User: What surface does this 87-residue minibinder cover on the MmcQ-like protein?

Target: MDPDTVLRLAHEQAMQYPSVVVDHPFGPEYAVYKVRGKMFMMQYELRGVPSINLKIDPLDGEVLRDAYAEIAPGYHMSKKHWITVAGRGDPGEQGETSEQGETESNFDADLLHDLVLESYCLVVAKLPVRDRPVDPMTFGGRNQD

Starting binder: MKRFTLDSVRLMFFLKKAFRYLVKKAESEEEKLKYFRMFVKSMASKLPDEYAEILEREAEKNPSIDEIFDLAEEFMKELREELKKKQ

Here is the predicted structure of the unmutated complex.
Amino acid sequence: MDPDTVLRLAHEQAMQYPSVVVDHPFGPEYAVYKVRGKMFMMQYELRGVPSINLKIDPLDGEVLRDAYAEIAPGYHMSKKHWITVAGRGDPGEQGETSEQGETESNFDADLLHDLVLESYCLVVAKLPVRDRPVDPMTFGGRNQD
Amino acid sequence: MKRFTLDSVRLMFFLKKAFRYLVKKAESEEEKLKYFRMFVKSMASKLPDEYAEILEREAEKNPSIDEIFDLAEEFMKELREELKKKQ
């Protein structure tokens, strides 16, 4: 998955979640996604590579960093509770289907969606119950209207 | 109370795949045991304390990763049914 596609898909998912606000508290190159004033995602460039930071359970983060080249310890954040995700596809070639029998990458849109959702739910779970826009134990990533 | 979410089942699926891959690629028994212990702790952290304690006791019997995942999945199915009855 190419770097720009990672940010686009993560943005599209996050903007479907209740009470998400995007602002730029660190300057225009850092897009910060918040729920009730608490950050759950940041989008930026790390040495020219489009990247996102997400909250994660420390045990899950350790496993995922070891298994996926796209996942690294959180940049400028607690490395215990945050990960940095960056795509590894060639941007000029992402219009083509990857060859299933030749690729070793397992990082796909479903994993990305689960990571964004988990980060949002972890942050919501730290809010006072009265401030939670969803139940973080049961929210599936969509408004169920 | 331990964090539990029905939607974390999908992340558990990716975690299982990741752990299986890492154990298979590990070059030493020490590294394999490290990943196994990490997986058991990861699964137990997603369950209420009662179920987590049972899972950790079963892990001391040297089961496969698939066996631990299947047991954790069974516990989550039981919890889902209990939540359904409370409605």
């Amino acid at each position: 998955m190419d770097p720009d596609t990672v940010l686009r898909l993560a943005h599209e998912q996050a903007m479907q979640y209740p009470s998400v606000v995007v602002d730029h508290p660190f300057g225009p190159e850092y897009a910060v996604y918040k729920v009730r004033g608490k950050m759950f995602m940041m989008q930026y460039e790390l040495r020219g590579v489009p990247s996102i930071n997400l909250k994660i359970d420390p045990l899950d983060g350790e496993v995922l960093r070891d298994a996926y080249a796209e996942i690294a310890p959180g940049y400028h954040m607690s490395k215990k509770h945050w990960i940095t995700v960056a795509g590894r596809g060639d941007p000029g070639e992402q219009g083509e289907t990857s060859e299933q029998g030749e690729t070793e990458s397992n990082f796909d849109a479903d994993l990305l969606h689960d990571l964004v959702l988990e980060s949002y739910c972890l942050v919501v779970a730290k809010l006072p119950v009265r401030d939670r826009p969803v139940d973080p134990m049961t929210f599936g990533g969509r408004n169920q209207d | 109370m331990k964090r539990f979410t029905l939607d974390s089942v999908r992340l558990m699926f990716f975690l299982k795949k990741a752990f299986r891959y890492l154990v298979k690629k590990a070059e030493s028994e020490e590294e394999k045991l490290k990943y196994f212990r990490m997986f058991v702790k990861s699964m137990a952290s997603k369950l209420p304390d009662e179920y987590a304690e049972i899972l950790e006791r079963e892990a001391e019997k040297n089961p496969s990763i698939d066996e631990i995942f299947d047991l954790a999945e069974e516990f989550m199915k039981e919890l889902r049914e209990e939540l359904k009855k409370k409605q």

Model: It covers helices where acidic side chains border hydrophobic ones, plus a loop around target Met137. Every structure and outcome here is a computed prediction, not a measurement. Mutations are in the binder; residues given three-letter names are the target's unless marked otherwise.

User: How does the first trial, L6W+F19V+Y35N, fare?

Model: The leucine makes a backbone hydrogen bond with Met137, the phenylalanine touches Val63, and the tyrosine hydrogen-bonds to Asp66. The variant ranks worse than the start, which remains the incumbent. Tryptophan adds contact with Thr138 and valine still meets Val63, but asparagine loses Asp66, probably for lack of reach.

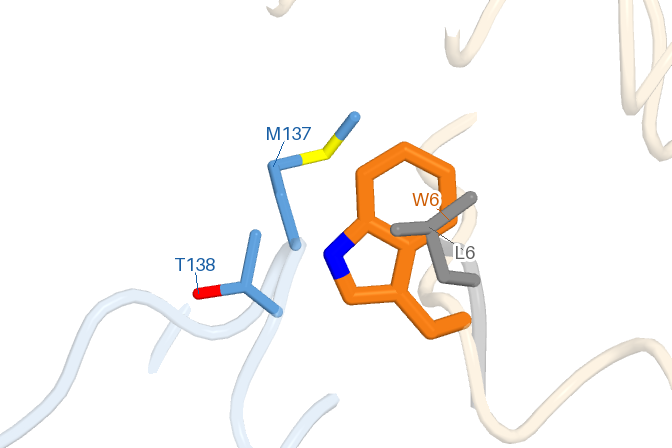
L6W beside Met137 and Thr138, with the old side chain gray, the new orange and target residues blue. These views use one predicted model apiece and draw its polar contacts as dashes; the description keeps to bonds found in a majority of the models.

User: What about F4M+R10Y+M38N?

Model: The phenylalanine touches Met137, the arginine salt-bridges Asp114, and the methionine lies against Glu62 and Val63. This ranks far worse, with no reliable placement. Losing a charge pair and hydrophobic contact together may be responsible.

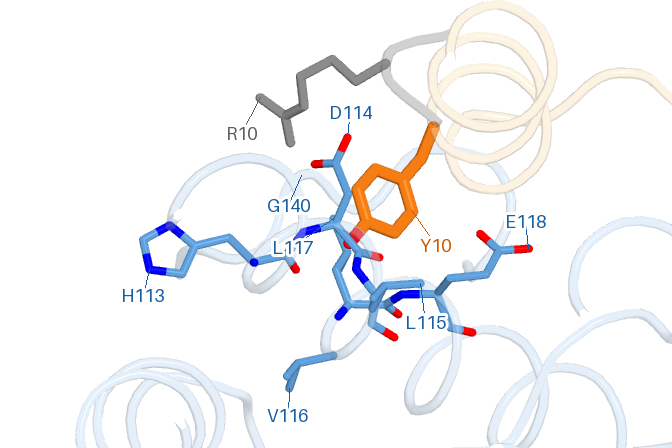
R10Y overlaid on the earlier pose, near Asp114 and Glu118.

User: And R3K+Y35R?

Model: The original arginine pairs with Glu118, and the tyrosine bonds to Asp66. The result ranks far worse and its position is uncertain. Both replacements are positive, suggesting that complementary charge alone is insufficient.

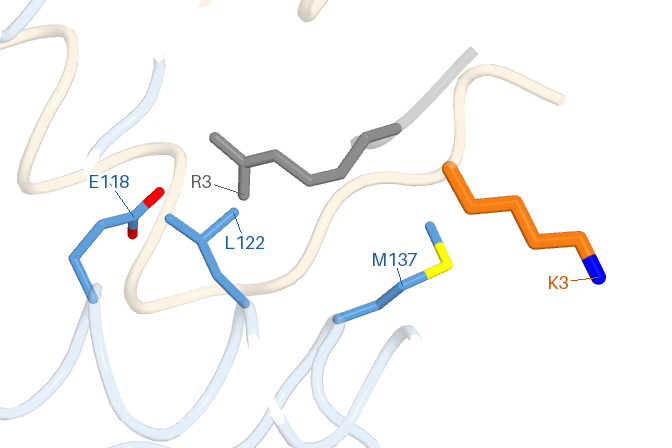
R3K overlaid on the earlier pose, near Glu118, Leu122 and Met137.

User: What does R3A+L22I+Y35E do?

Model: It changes those same two residues and a leucine resting on Asp66 and Ala67. It ranks far worse, without a dependable pose. Alanine cannot form a salt bridge, and glutamate may repel Asp66.

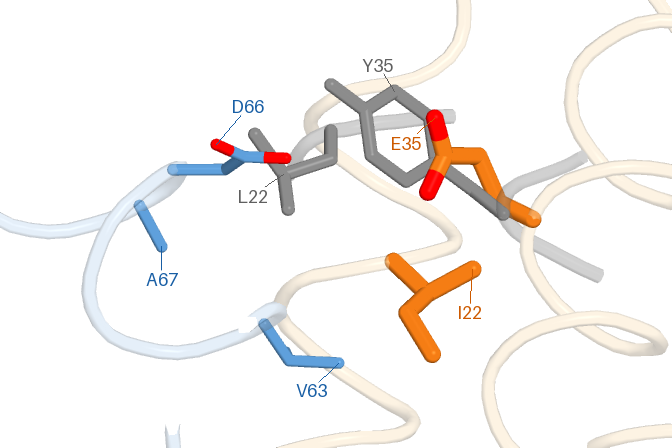
L22I+Y35E overlaid on the earlier pose, near Val63, Asp66 and Ala67.

User: How about F4R+F14R+F39M?

Model: Binder Phe4 touches Met137, binder Phe14 touches Asp110 and Leu111, and binder Phe39 has no steady partner. This ranks better and becomes the incumbent. Binder Arg14 keeps both contacts and adds a salt bridge to Asp114, while the other replacements make no lasting contact. Binder Tyr21 also gains Ala67 and Glu104. Arginine plausibly suits this acidic patch, though its contribution is not isolated.

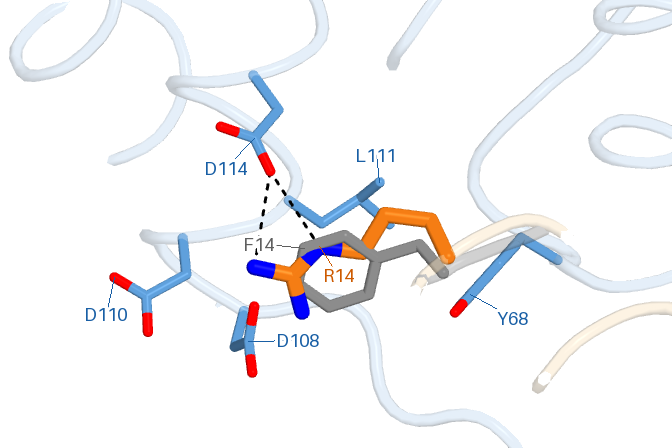
F14R among Asp110, Leu111 and Asp114.

User: What happens with R10P+R14I+K24R?

Model: Binder Arg10 now pairs with Glu118 and binder Arg14 with Asp114; the lysine grazes Thr103. The trial ranks worse. The binder shifts and both salt bridges disappear, which probably outweighs a new one between binder Lys17 and Asp108.

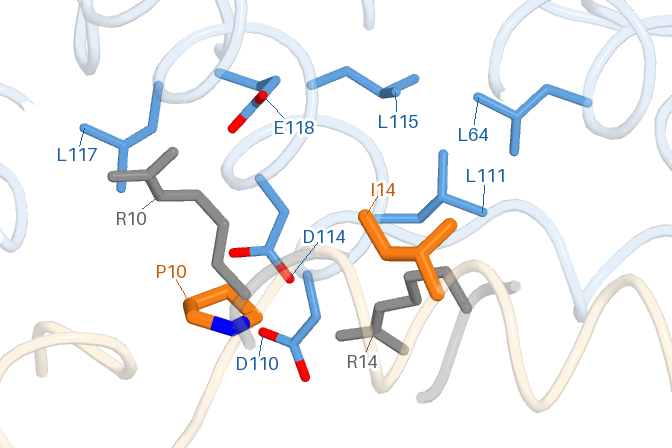
R10P+R14I near Leu111, Asp114 and Glu118.

User: And L15H+K24S?

Model: The leucine sits against Asp60, Val63 and Leu64, while the lysine only brushes Thr103. This pair ranks far worse, leaving the placement unresolved. Polar histidine may fit that largely hydrophobic spot poorly.

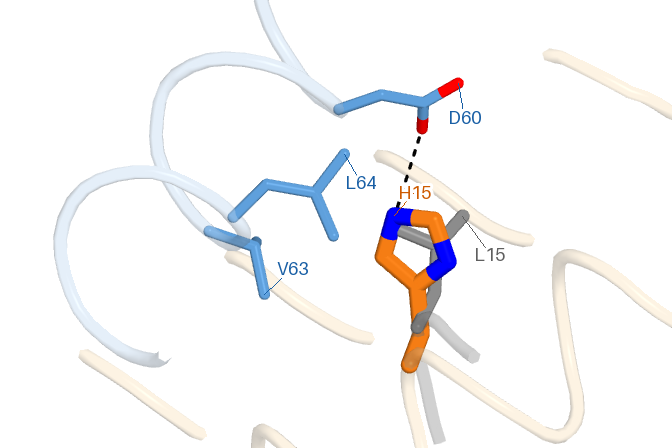
L15H beside Asp60, Val63 and Leu64.

User: What of A18T+K41L+K46E?

Model: The alanine lightly contacts Val63, Leu64 and Ala67; binder Lys41 touches Leu59, and binder Lys46 pairs with Asp60. The design ranks far worse, with no trustworthy pose. Threonine may crowd the interface, and glutamate may repel Asp60.

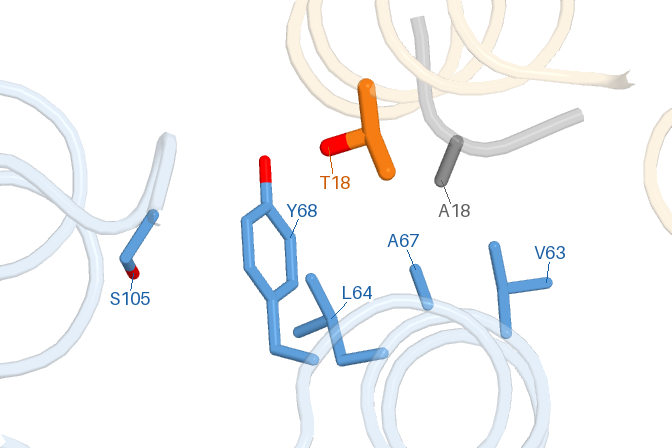
A18T near Val63, Leu64 and Ala67.

User: How does L15M+S45D+K46L compare?

Model: The leucine meets Asp60, Val63 and Leu64, the serine skims Leu59, and the lysine salt-bridges Asp60. It ranks far worse and cannot be placed reliably. Removing a positive charge while adding a negative one near Asp60 is a plausible cause.

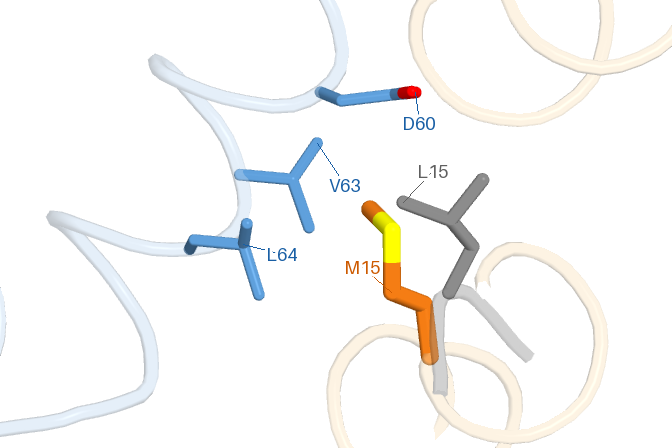
L15M beside Asp60, Val63 and Leu64.

User: And D7P+R37D?

Model: The aspartate, early in the first helix, touches Met137; the arginine has no steady partner. Ranking better, this becomes the incumbent. Proline grazes Asp60, Glu118 and Arg142. The binder shifts, bringing its Leu6, Ser8 and Val9 onto target Arg142, although binder Arg14 loses its Asp114 bridge. Proline often suits a helix's first turn, and removing an acid here may help, but neither mutation is tested alone.

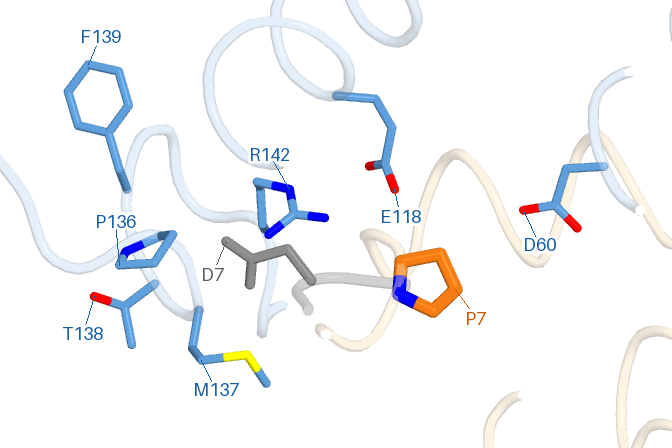
D7P near Glu118, Met137 and Arg142.

User: What about R20Y+K25R?

Model: The arginine has no stable contact, and the lysine just reaches Asp66. The variant ranks worse. The new tyrosine finds no partner, while binder Arg25 hydrogen-bonds to the Asp66 backbone. Binder Arg14 trades Asp108 for Asp114, and binder Tyr35 loses Asp66, possibly the costlier change.

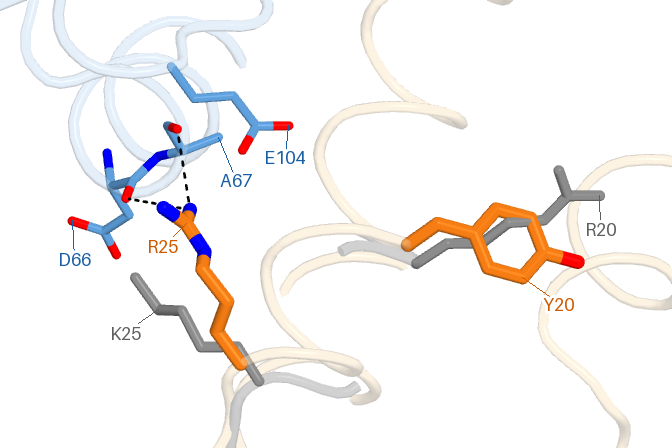
R20Y+K25R with Asp66, Ala67 and Glu104.

User: How does P7R+L22W+R80N do?

Model: The proline makes only glancing contacts, the leucine rests on Asp66 and Ala67, and the arginine touches Asn143. This ranks far worse. Binder Arg7 pairs with Glu118 and tryptophan bonds to Asp66, but the binder moves and loses contacts with Met137 and Arg142. Bulkier side chains may force that move.

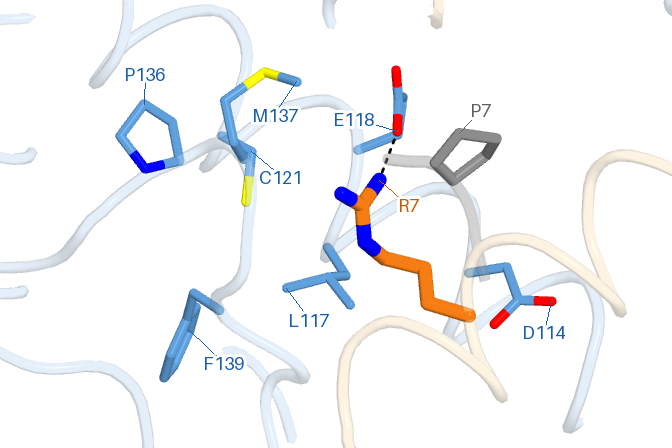
P7R near Leu117 and Glu118, with the old binder overlaid on the new pose.

User: And P7G+I54E?

Model: The proline brushes Asp60, Glu118 and Arg142; the isoleucine lacks a steady target contact. The pair ranks worse. Glycine skims Leu117, Glu118 and Phe139, and loop contacts rearrange, with some to Arg142 lost. Its flexibility may loosen the start of the helix.

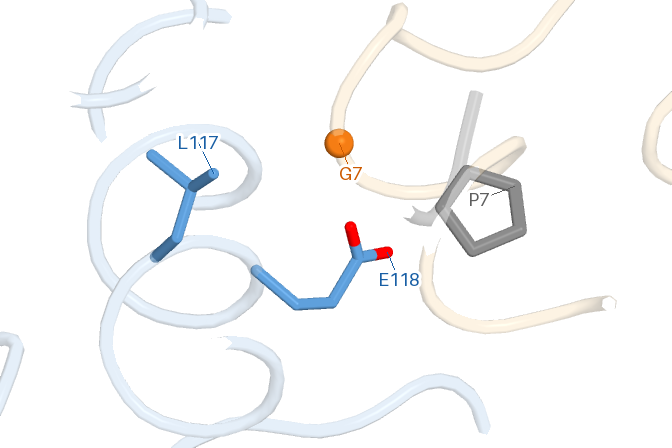
P7G near Leu117 and Glu118, with the old binder overlaid on the new pose.

User: What comes of T5S+K16I?

Model: The threonine lies against Ala125 and Met137, and the lysine has no consistent partner. This ranks far better and takes over as incumbent. Serine lightly touches the loop from Met137 to Gly140, and isoleucine makes no steady contact. The pose shifts, giving up Arg142 contacts while binder Met1 settles onto Cys121, Leu122 and Ala125. That hydrophobic packing may explain the gain, though neither mutation can be credited alone.

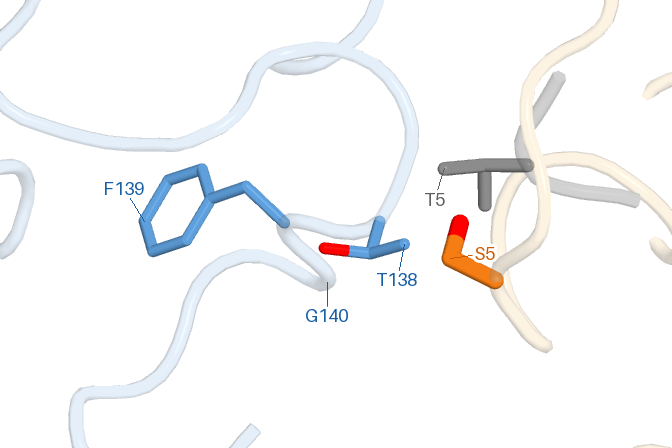
T5S near Thr138, Phe139 and Gly140, with the old binder overlaid on the new pose.

User: How about R3E+K34Q?

Model: The arginine salt-bridges Glu118, touches Cys121 and Met137, and hydrogen-bonds to the Pro136 and Phe139 backbones; the lysine pairs with Glu62. The trial ranks far worse. Glutamate merely grazes Met137, glutamine has no partner, and binder Met1 loses its patch. Repulsion from Glu118 probably contributes.

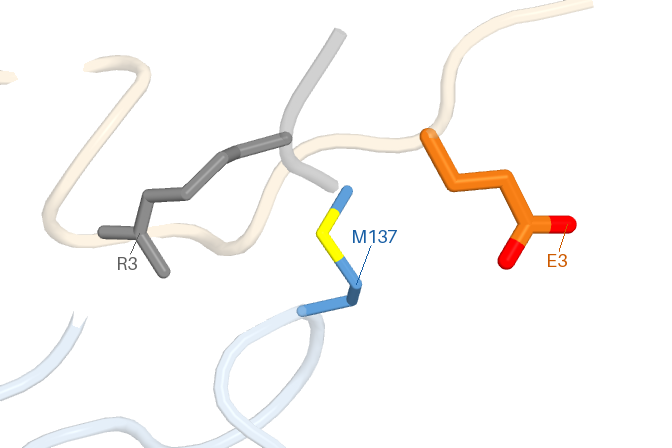
R3E near Met137, with the old binder overlaid on the new pose.

User: And L11F+L15F?

Model: Binder Leu11 touches Asp114 and Glu118, and binder Leu15 touches Asp60 and Leu64. The result ranks far worse. Both rings reach more target residues, but the binder shifts and its Met1 leaves the patch, suggesting they are too bulky for the incumbent's fit.

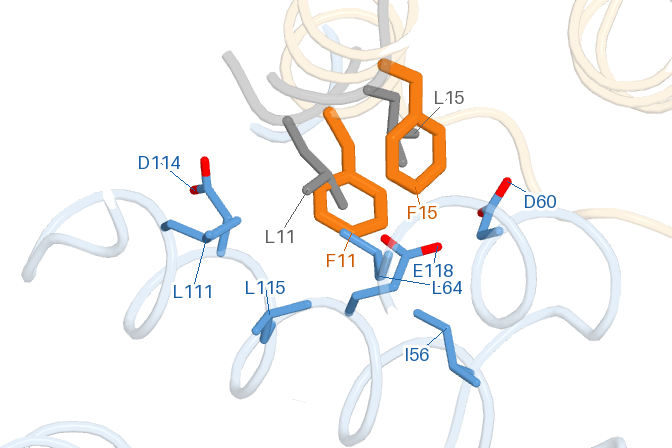
L11F+L15F among Asp60, Leu64, Asp114 and Glu118.

User: What does K2I+R3M+Y35H do?

Model: The lysine brushes Met137, the arginine links Glu118 to the target loop, and the tyrosine bonds to Asp66. It ranks far worse. In a shifted pose, isoleucine meets Asp57 and the new methionine meets Ala125 and Met137, while histidine loses Asp66 and binder Met1 is displaced. The new packing apparently cannot replace the lost interactions.

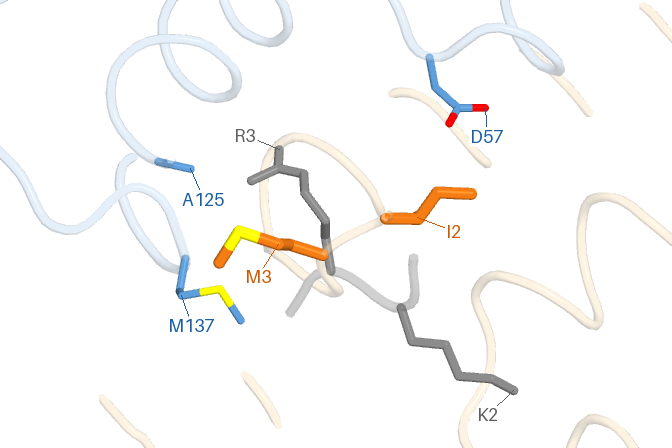
K2I+R3M near Asp57, Ala125 and Met137, with the old binder overlaid on the new pose.

User: Which design is best overall, and what does this target want?

Model: The best carries F4R+T5S+D7P+F14R+K16I+R37D+F39M. It ranks far better than the start, with a confidently predicted interface.

Its sequence: MKRRSLPSVRLMFRLIKAFRYLVKKAESEEEKLKYFDMMVKSMASKLPDEYAEILEREAEKNPSIDEIFDLAEEFMKELREELKKKQ

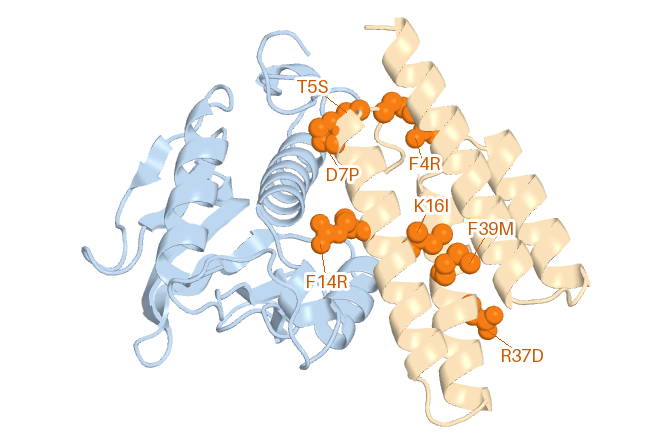
The final complex, with the target pale blue, the binder pale orange and changed side chains as orange spheres.

The predictions favor positive side chains facing the target's acids: binder Arg3 at Glu118, binder Arg10 at Asp110 and Asp114, binder Arg14 at Asp108, binder Lys34 at Glu62, and binder Lys46 at Asp60. Binder Tyr35 and Ser42 add hydrogen bonds to Asp66 and Asp60, respectively.

For packing, they favor leucines at binder positions 11, 15 and 22, and an amino terminus that lays binder Met1 on Cys121, Leu122 and Ala125, with serine at position 5 and proline at 7.

They disfavor acids replacing the salt-bridging residues, bulky rings replacing those leucines, and loss of binder Arg3 or Tyr35. Since every trial combines mutations, these preferences for individual positions remain inferences.